# Design review: an antibody Fv against organomercurial lyase

The target is organomercurial lyase from Actinomycetes.

Target sequence: MQITVLTVPGCPNAPLARQRVTAALAGRHAEVDLVEVHDQAQAVEFGMTGSPTILLDGVDPLADEGAVPSVSCRLYRDEDGAVAGAPSVAALREALGGSGRPEQVAPGD

Starting Fv, numbered sequentially along each chain: VH: EVQLVQSGAEVKKPGESLKISCKGSGYNFDDSHIGWVRQMPGKGLEWMGDIYTGLGTTTYSEKFKVQVTISADKSISTAYLQWSSLKASDTAMYYCARIGDPYGEDQNTIFDYWGQGTLVTVSS VL: DIVMTQTPLSLSVTPGQPASISCRSSQSLQNFLGINKLHWYLQKPGQSPQLLIYKASNRASGVPDRFSGSGSGTDFTLKISRVEAEDVGVYYCSQSFEAPPTFGQGTKVEIK

Structure prediction before any mutation:
């Protein structure tokens, strides 16, 4: 699984997006790339539909119908209707194809 | 300085249990994966599995998932590789290695620091 | 699983001469951003492996500049511009493009 976090330089929501991707992975492996998108041409090239955009294997699993490439701020609505600058952990876990919750093998202590 | 220090060499008989250790220092042990890599005598490297030490999340190679258990005790910065019943074919060198932080650093499967290895000899 | 194939499997080099090791993958290791998920390790005699090159061409910390990596997609090369006695050992390529991570068979480099 290749995960890409696309942001504009200085995006105030970039730390939140990274934190939520890490939480959704719950210690599972993924190759995660952080990519800054500097202009509209790069937004088109990389598929950023507002900052931040999260791609799984190059595809945005949370794309709004009719979304277009953009360097503007993107907001996300969670299951409770709350608005934030990044997808919820729950939405990311669903997009990753599982609970994302670690199944712990018995601790060695 | 990042260091991974493994437990000493082991000589065992088939059917015995074994738990070998890997202690990490010089970094935040809870924010990385520790992987286990087998090297059979005269052979190359095989990934066995790994553990994210902060949560205890394990991932196993299909080849090894029923043969070994990977665990960690973050209170003492130590990861473990464990067999319940050794076979002669388990004779090998076993390395632990740190795998990069999945959060933003793109190093989840890059083995950037390695332990010195633990030689396990299983003979009847 | 992605199969990694190294050539040659063994290489004898006169000190001060260049060396070149090839690594081929059974599928492309390049993601849609052009990043190649291919890494090189050296295992010196009696030692554990050490990271040399990551993401095809980036030298790990403390690795001399006589080591360079190149290639993309399925074909990668490790070059040593002037082989020194300390460079003896087995070189492995590895991929992190998909689970499980896999290694090449190794290339043993010896001094003539």
């Amino acid at each position: 699984m290749q995960i890409t976090v696309l942001t504009v330089p200085g995006c105030p929501n970039a730390p939140l997006a990274r934190q939520r991707v890490t939480a959704a992975l719950a210690g599972r492996h993924a190759e995660v790339d952080l990519v800054e998108v500097h202009d509209q041409a790069q937004a088109v090239e990389f598929g950023m539909t507002g900052s931040p955009t999260i791609l799984l294997d190059g595809v945005d699993p949370l794309a709004d119908e009719g979304a277009v490439p953009s360097v503007s701020c993107r907001l996300y609505r969670d299951e409770d209707g709350a608005v934030a600058g990044a997808p919820s952990v729950a939405a990311l876990r669903e997009a990753l194809g599982g609970s994302g919750r670690p199944e712990q093998v018995a601790p060695g202590d | 300085e990042v260091q991974l220090v493994q437990s000493g060499a082991e000589v065992k008989k088939p059917g015995e249990s074994l738990k070998i250790s890997c202690k990490g220092s010089g970094y935040n042990f809870d924010d990385s994966h520790i992987g286990w890599v087998r090297q059979m005598p005269g052979k190359g490297l095989e990934w066995m599995g790994d553990i994210y030490t902060g949560l205890g999340t394990t991932t196993y190679s299909e080849k090894f998932k029923v043969q070994v258990t990977i665990s960690a005790d973050k209170s003492i910065s130590t990861a473990y590789l464990q067999w319940s019943s050794l076979k002669a074919s388990d004779t090998a060198m076993y390395y632990c290695a740190r795998i990069g932080d999945p959060y933003g650093e793109d190093q989840n499967t890059i083995f950037d620091y390695w332990g010195q290895g633990t030689l396990v000899t299983v003979s009847s | 699983d992605i199969v990694m194939t190294q050539t040659p499997l063994s290489l004898s080099v006169t000190p001060g001469q260049p060396a070149s090791i090839s690594c081929r993958s059974s599928q492309s290791l390049q993601n849609f951003l052009g990043i190649n998920k291919l890494h090189w390790y050296l295992q010196k005699p009696g030692q554990s492996p050490q990271l040399l090159i990551y993401k095809a061409s980036n030298r790990a910390s403390g690795v001399p500049d006589r080591f360079s990596g190149s290639g993309s997609g399925t074909d990668f090369t490790l070059k040593i511009s002037r082989v020194e006695a300390e460079d003896v050992g087995v070189y492995y390529c590895s991929q992190s493009f998909e689970a499980p991570p896999t290694f090449g068979q190794g290339t043993k480099v010896e001094i003539k």

Nothing here is measured; all structures and outcomes are computed predictions.

## Round 1: heavy-chain H33E/P102I/N108T, light-chain S96Y

These mutations span CDR-H1, CDR-H3 and CDR-L3. The starting Fv, the first template, has no reliable placement on the target, so its contacts are unknown.

Basically, the set pushes predicted binding downward, and the template stays. The variant cannot be placed reliably either, leaving the loss unexplained.

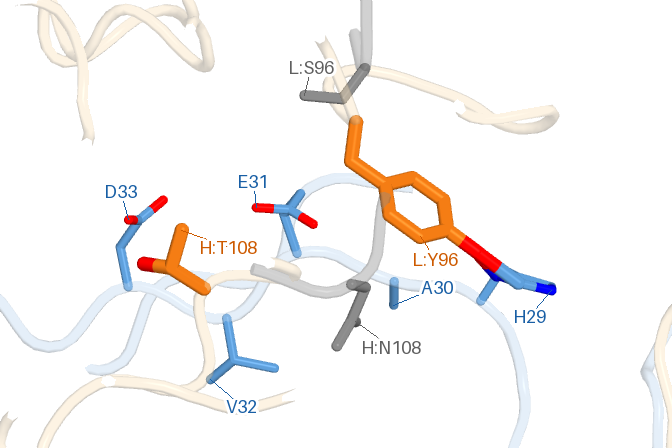
Light-chain S96Y and heavy-chain N108T, old side chains gray and new ones orange, with target H29 through D33 in blue. Each close-up shows one of several predicted models, with close polar atoms joined by dashes; the text follows the consensus of the predictions, so the two can differ.

## Round 2: heavy-chain Y52R/N108M

An aromatic residue in CDR-H2 becomes positively charged, and an amide in CDR-H3 becomes hydrophobic. Neither original has known partners.

The predicted effect on binding is unfavorable, and the pair is dropped. The docking remains uncertain, so contacts offer no reason.

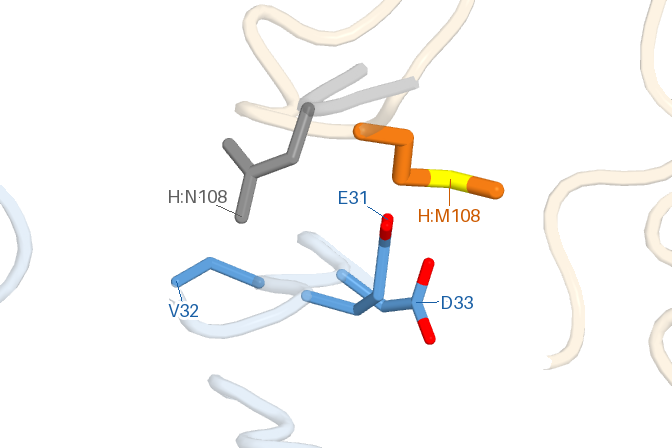
Heavy-chain N108M near target E31, V32 and D33, with the old binder laid onto the new pose.

## Round 3: heavy-chain H33Y/D50H/L55Y/T109N

This set puts new rings in CDR-H1 and CDR-H2 and an amide in CDR-H3, again at positions with undefined contacts.

With these mutations applied, binding is predicted to be reduced, and the template stands. No dependable structure emerges, and no single mutation can be blamed.

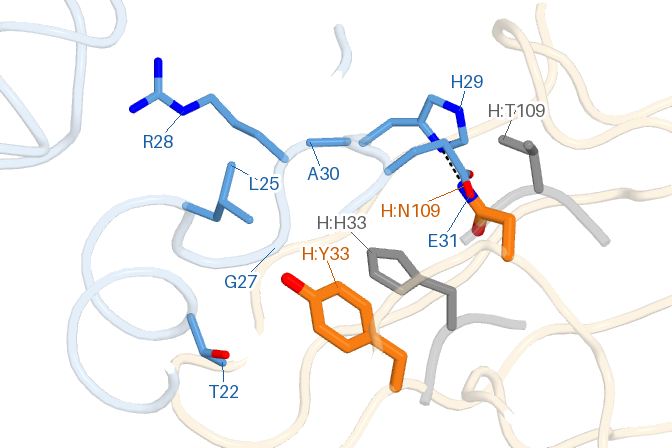
Heavy-chain T109N and H33Y with target T22, L25 and G27 through E31.

## Round 4: heavy-chain G104T

A CDR-H3 glycine, its contacts unknown, gains a small branched side chain.

Judged against the template, the G104T variant's predicted hold on the target is firmer, and it becomes the template. The complex can now be modelled with confidence, yet heavy-chain T104 makes no consistent contact with the target. The benefit may be indirect: threonine allows fewer backbone conformations than glycine and could steady the loop.

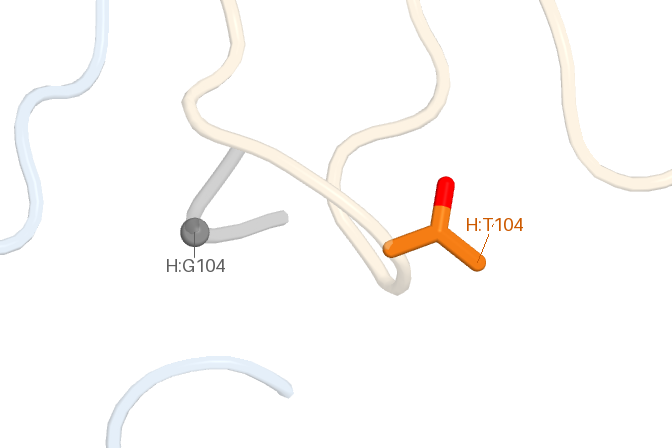
Heavy-chain G104T, with the old binder laid onto the new pose and no target residue close enough to draw.

## Round 5: heavy-chain T58I

In CDR-H2, T58 only grazes target V105. Isoleucine makes the position larger and nonpolar.

Against the target, the variant is predicted to perform about on par with the template, which is retained. Heavy-chain I58 merely brushes target Q104. The pose shifts, bringing heavy-chain T57 against target R28 and letting heavy-chain N108 hydrogen-bond to the target V32 backbone, without net benefit. Position 58 appears peripheral.

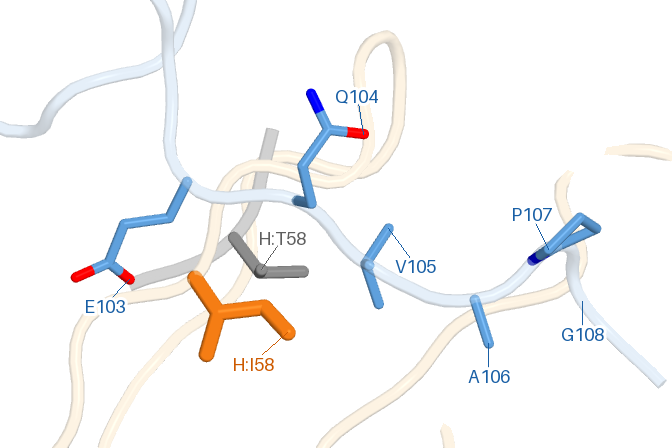
Heavy-chain T58I beside target E103 through G108.

## Round 6: heavy-chain Q107I/T109K

Both residues sit in CDR-H3, along a target strand. Q107 rests against target V32 and pairs with it through a backbone hydrogen bond, while T109 bonds to target E31 through both side chain and backbone.

It seems from the prediction that this variant binds far less strongly than the template, and it is discarded. It no longer has a reliable placement. Disrupted strand pairing is a plausible cause, though this round cannot separate the mutations.

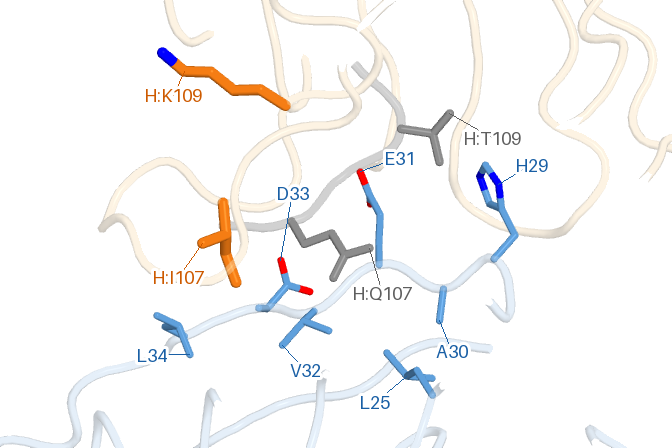
Heavy-chain Q107I/T109K with target L25 and H29 through L34.

## Round 7: heavy-chain I51V/L55D, light-chain L33V/A99L

In CDR-H2, I51 has no regular target partner and L55 lies against target A26. Light-chain L33, in CDR-L1, sits on target T4 and F46, while light-chain A99, in CDR-L3, just reaches target H29.

Basically, the combination pushes predicted binding upward, and it becomes the template. Light-chain L99 now presses against target H29, light-chain V33 keeps the leucine's partners, heavy-chain D55 only skims target A26, and heavy-chain V51 stays out of contact. The pose shifts, and heavy-chain N108 bonds to the target V32 backbone. Better coverage of the histidine ring may contribute, but no mutation is isolated.

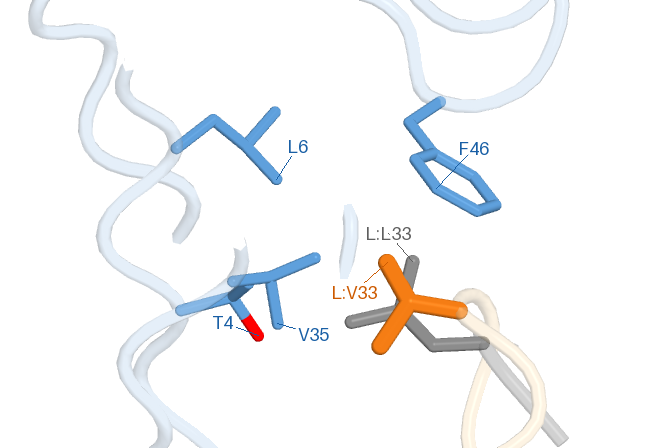
Light-chain L33V with target T4, L6, V35 and F46.

## Round 8: heavy-chain D55L/N108S

Heavy-chain D55, in marginal contact with target A26, returns to leucine. Heavy-chain N108, which hydrogen-bonds to target D33 and the V32 backbone, shortens to serine.

The computed effect on binding is favorable, and both mutations enter the template. Heavy-chain L55 again covers target A26. Heavy-chain S108 gives up the asparagine's bonds and only lightly touches target E31 through D33, while its neighbor Q107 gains a bond to the target A30 backbone. Leucine probably suits the alanine's methyl group better than a carboxylate does, and serine may let CDR-H3 settle; their shares are unresolved.

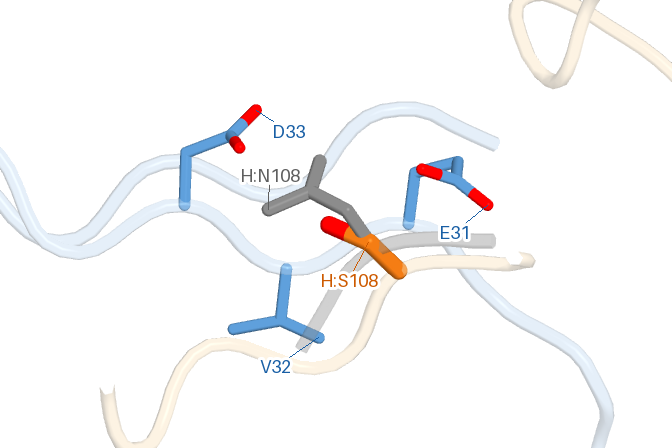
Heavy-chain N108S beside target E31, V32 and D33.

## Round 9: light-chain S96L

S96, in CDR-L3, hydrogen-bonds to target E31. Leucine replaces its hydroxyl with a branched hydrocarbon.

With S96L applied, binding is expected to be reduced, so serine stays. The leucine makes only glancing contact with target Q2 and E31. Light-chain F97 gains packing against target Q2, but heavy-chain Q107 loses its bond to target A30. The glutamate probably prefers a small hydrogen-bond donor here, consistent with the loss in round 1, which includes S96Y.

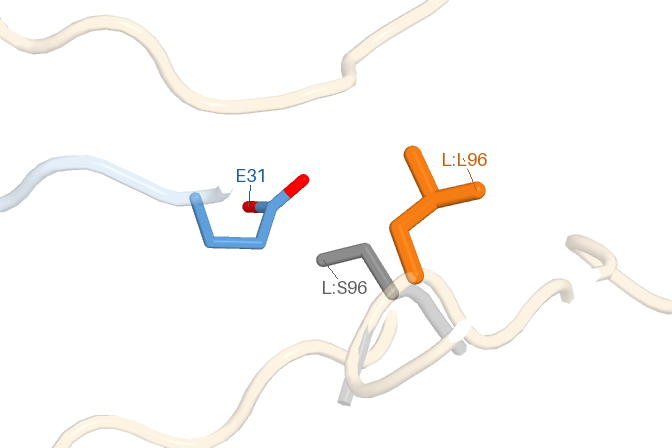
Light-chain S96L next to target E31.

## Round 10: heavy-chain T109K

The lysine from round 6 now appears alone. In this template, T109 lies against target H29 and hydrogen-bonds to both H29 and E31.

Judged against the template, the variant's modelled hold is far looser, and threonine is kept. Lysine preserves the H29 contacts and the backbone bond to E31, but not the side-chain bond to E31, and forms no salt bridge. Heavy-chain D50 and T59 lose their contacts with target H29, and heavy-chain D106 its bond to target L34, although light-chain N31 gains one to target Q2. Lysine is probably too long for this site despite its complementary charge, which could also account for round 6.

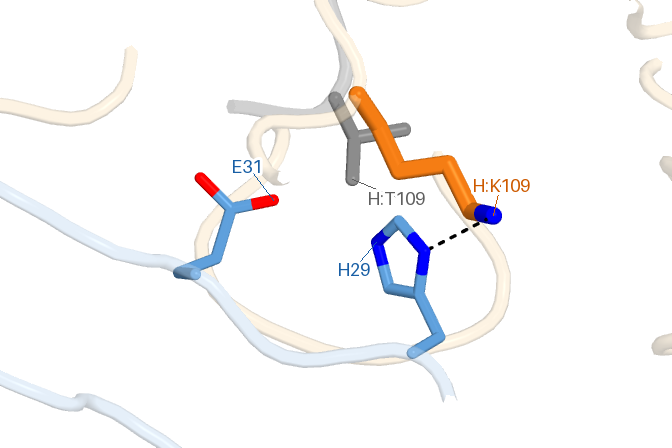
Heavy-chain T109K with target H29 and E31.

## Round 11: heavy-chain Y52F/T57V

Each mutation removes a hydroxyl from CDR-H2. Both original residues rest on target G27, and T57 also bonds to the target A26 backbone.

Against the target, the variant's predicted performance is roughly level with the template, which remains. Both replacements still cover G27, while the bond to A26 disappears. Shape seems to matter more than these hydroxyls along this target loop.

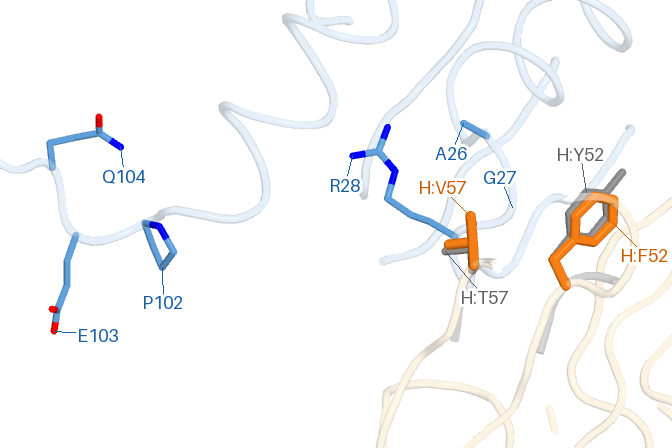
Heavy-chain Y52F/T57V with target A26 through R28 and P102 through Q104.

## Round 12: heavy-chain D106T/S108E

In CDR-H3, D106 contacts target D33 and L34 and bonds to the L34 backbone, its negative charge close to that of D33. Heavy-chain S108 grazes target E31 through D33.

The variant seems, as modelled, to bind about as strongly as the template and is not adopted. Heavy-chain T106 meets target R18, V32 and L34 and bonds to the V32 backbone. Heavy-chain E108 touches target V32 but sits near the acidic E31 and D33. Among other changes, heavy-chain Q107 loses its bond to target A30, and light-chain K37 trades its salt bridge with target E31 for a bond to Q2. Relieving one repulsion while creating another may cancel out.

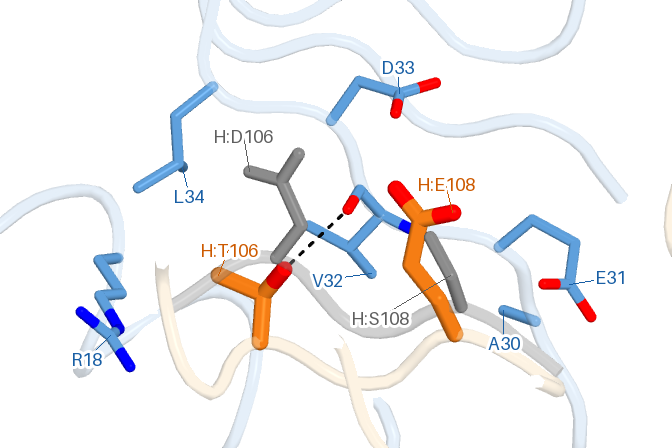
Heavy-chain D106T/S108E with target R18 and A30 through L34.

## Round 13: heavy-chain H33S/G56I/T58K, light-chain V33W

Heavy-chain H33 bonds to the target G27 backbone, heavy-chain G56 has no consistent partner, and heavy-chain T58 brushes target P102. Light-chain V33 rests on target T4 and F46.

Basically, this set pushes predicted binding sharply downward, and the template is unchanged. The variant has no trustworthy docking, so contacts cannot show whether added bulk, added charge or the missing histidine is responsible.

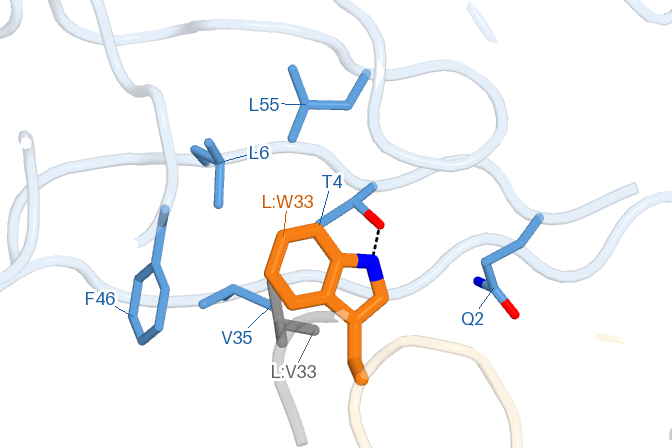
Light-chain V33W with target Q2, T4, L6, V35, F46 and L55.

## Round 14: heavy-chain Y52F, light-chain F32I

Heavy-chain Y52 covers target G27, while light-chain F32, in CDR-L1, spreads over target T4, L55 and G58.

The pair has essentially no predicted effect on binding and is not carried forward. Heavy-chain F52 keeps its contact, but light-chain I32 retains only target G58. Among other adjustments, heavy-chain D106 leaves target D33 and its bond to L34 for a salt bridge with R18. Either the light-chain ring is dispensable or this rearrangement offsets its loss.

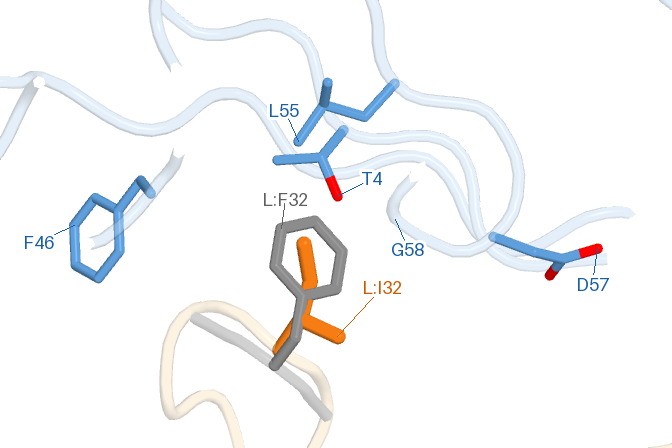
Light-chain F32I with target T4, F46, L55, D57 and G58.

## Round 15: light-chain V33W/F97S

Light-chain V33 sits against target T4 and F46, and the backbone of F97, in CDR-L3, hydrogen-bonds to target Q2.

With V33W/F97S applied, predicted binding is greatly reduced, and the template stays. The tryptophan bonds to target T4 and extends its packing to L6, V35 and L55, while the serine has no lasting contact. The pose shifts: heavy-chain Y52 and E105 reach target A26 and L34 respectively, and heavy-chain D106 loses its bond to target L34. The large ring may displace the Fv, which would fit round 13, but V33W is never tested alone and F97S may contribute.

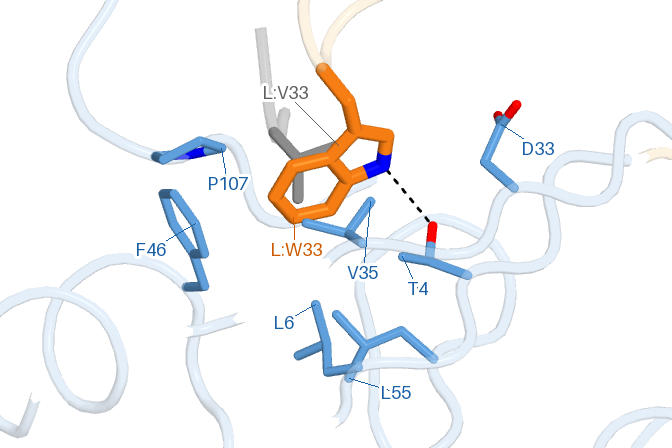
Light-chain V33W with target T4, L6, D33, V35, F46, L55 and P107.

## The resulting Fv: heavy-chain I51V/G104T/N108S, light-chain L33V/A99L

The round 8 template is the best design overall, with a confidently modelled interface and predicted binding far better than the start's.

Final sequence: VH: EVQLVQSGAEVKKPGESLKISCKGSGYNFDDSHIGWVRQMPGKGLEWMGDVYTGLGTTTYSEKFKVQVTISADKSISTAYLQWSSLKASDTAMYYCARIGDPYTEDQSTIFDYWGQGTLVTVSS VL: DIVMTQTPLSLSVTPGQPASISCRSSQSLQNFVGINKLHWYLQKPGQSPQLLIYKASNRASGVPDRFSGSGSGTDFTLKISRVEAEDVGVYYCSQSFELPPTFGQGTKVEIK

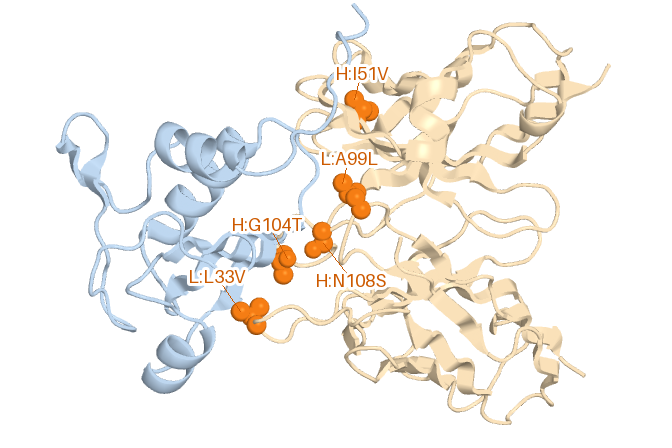
The final complex, target pale blue and binder pale orange, with side chains that differ from the start as orange spheres.

The predictions favor a CDR-H3 that follows target H29 through L34, with heavy-chain Q107 pairing with the target backbone and a compact, hydrogen-bonding threonine at heavy-chain 109. Heavy-chain E105 forms a salt bridge with target R18, and threonine is preferred to glycine at heavy-chain 104, perhaps for loop shape.

Target E31 and D33 are met by positive charges and hydrogen-bond donors: light-chain K37, K55, N31 and especially S96. Target H29 is surrounded by heavy-chain D50, T59 and T109 and light-chain L99. Target A26 and G27 appear to want close nonpolar cover from heavy-chain 52, 55 and 57, alongside a bond from heavy-chain H33. Target T4 and F46 accept valine or leucine at light-chain 33.

The predictions argue against lysine at heavy-chain 109, hydrophobic bulk at light-chain 96 and, less certainly, tryptophan at light-chain 33. Neither an opposite charge nor broader contact is enough to improve predicted binding when the surrounding interactions are disturbed.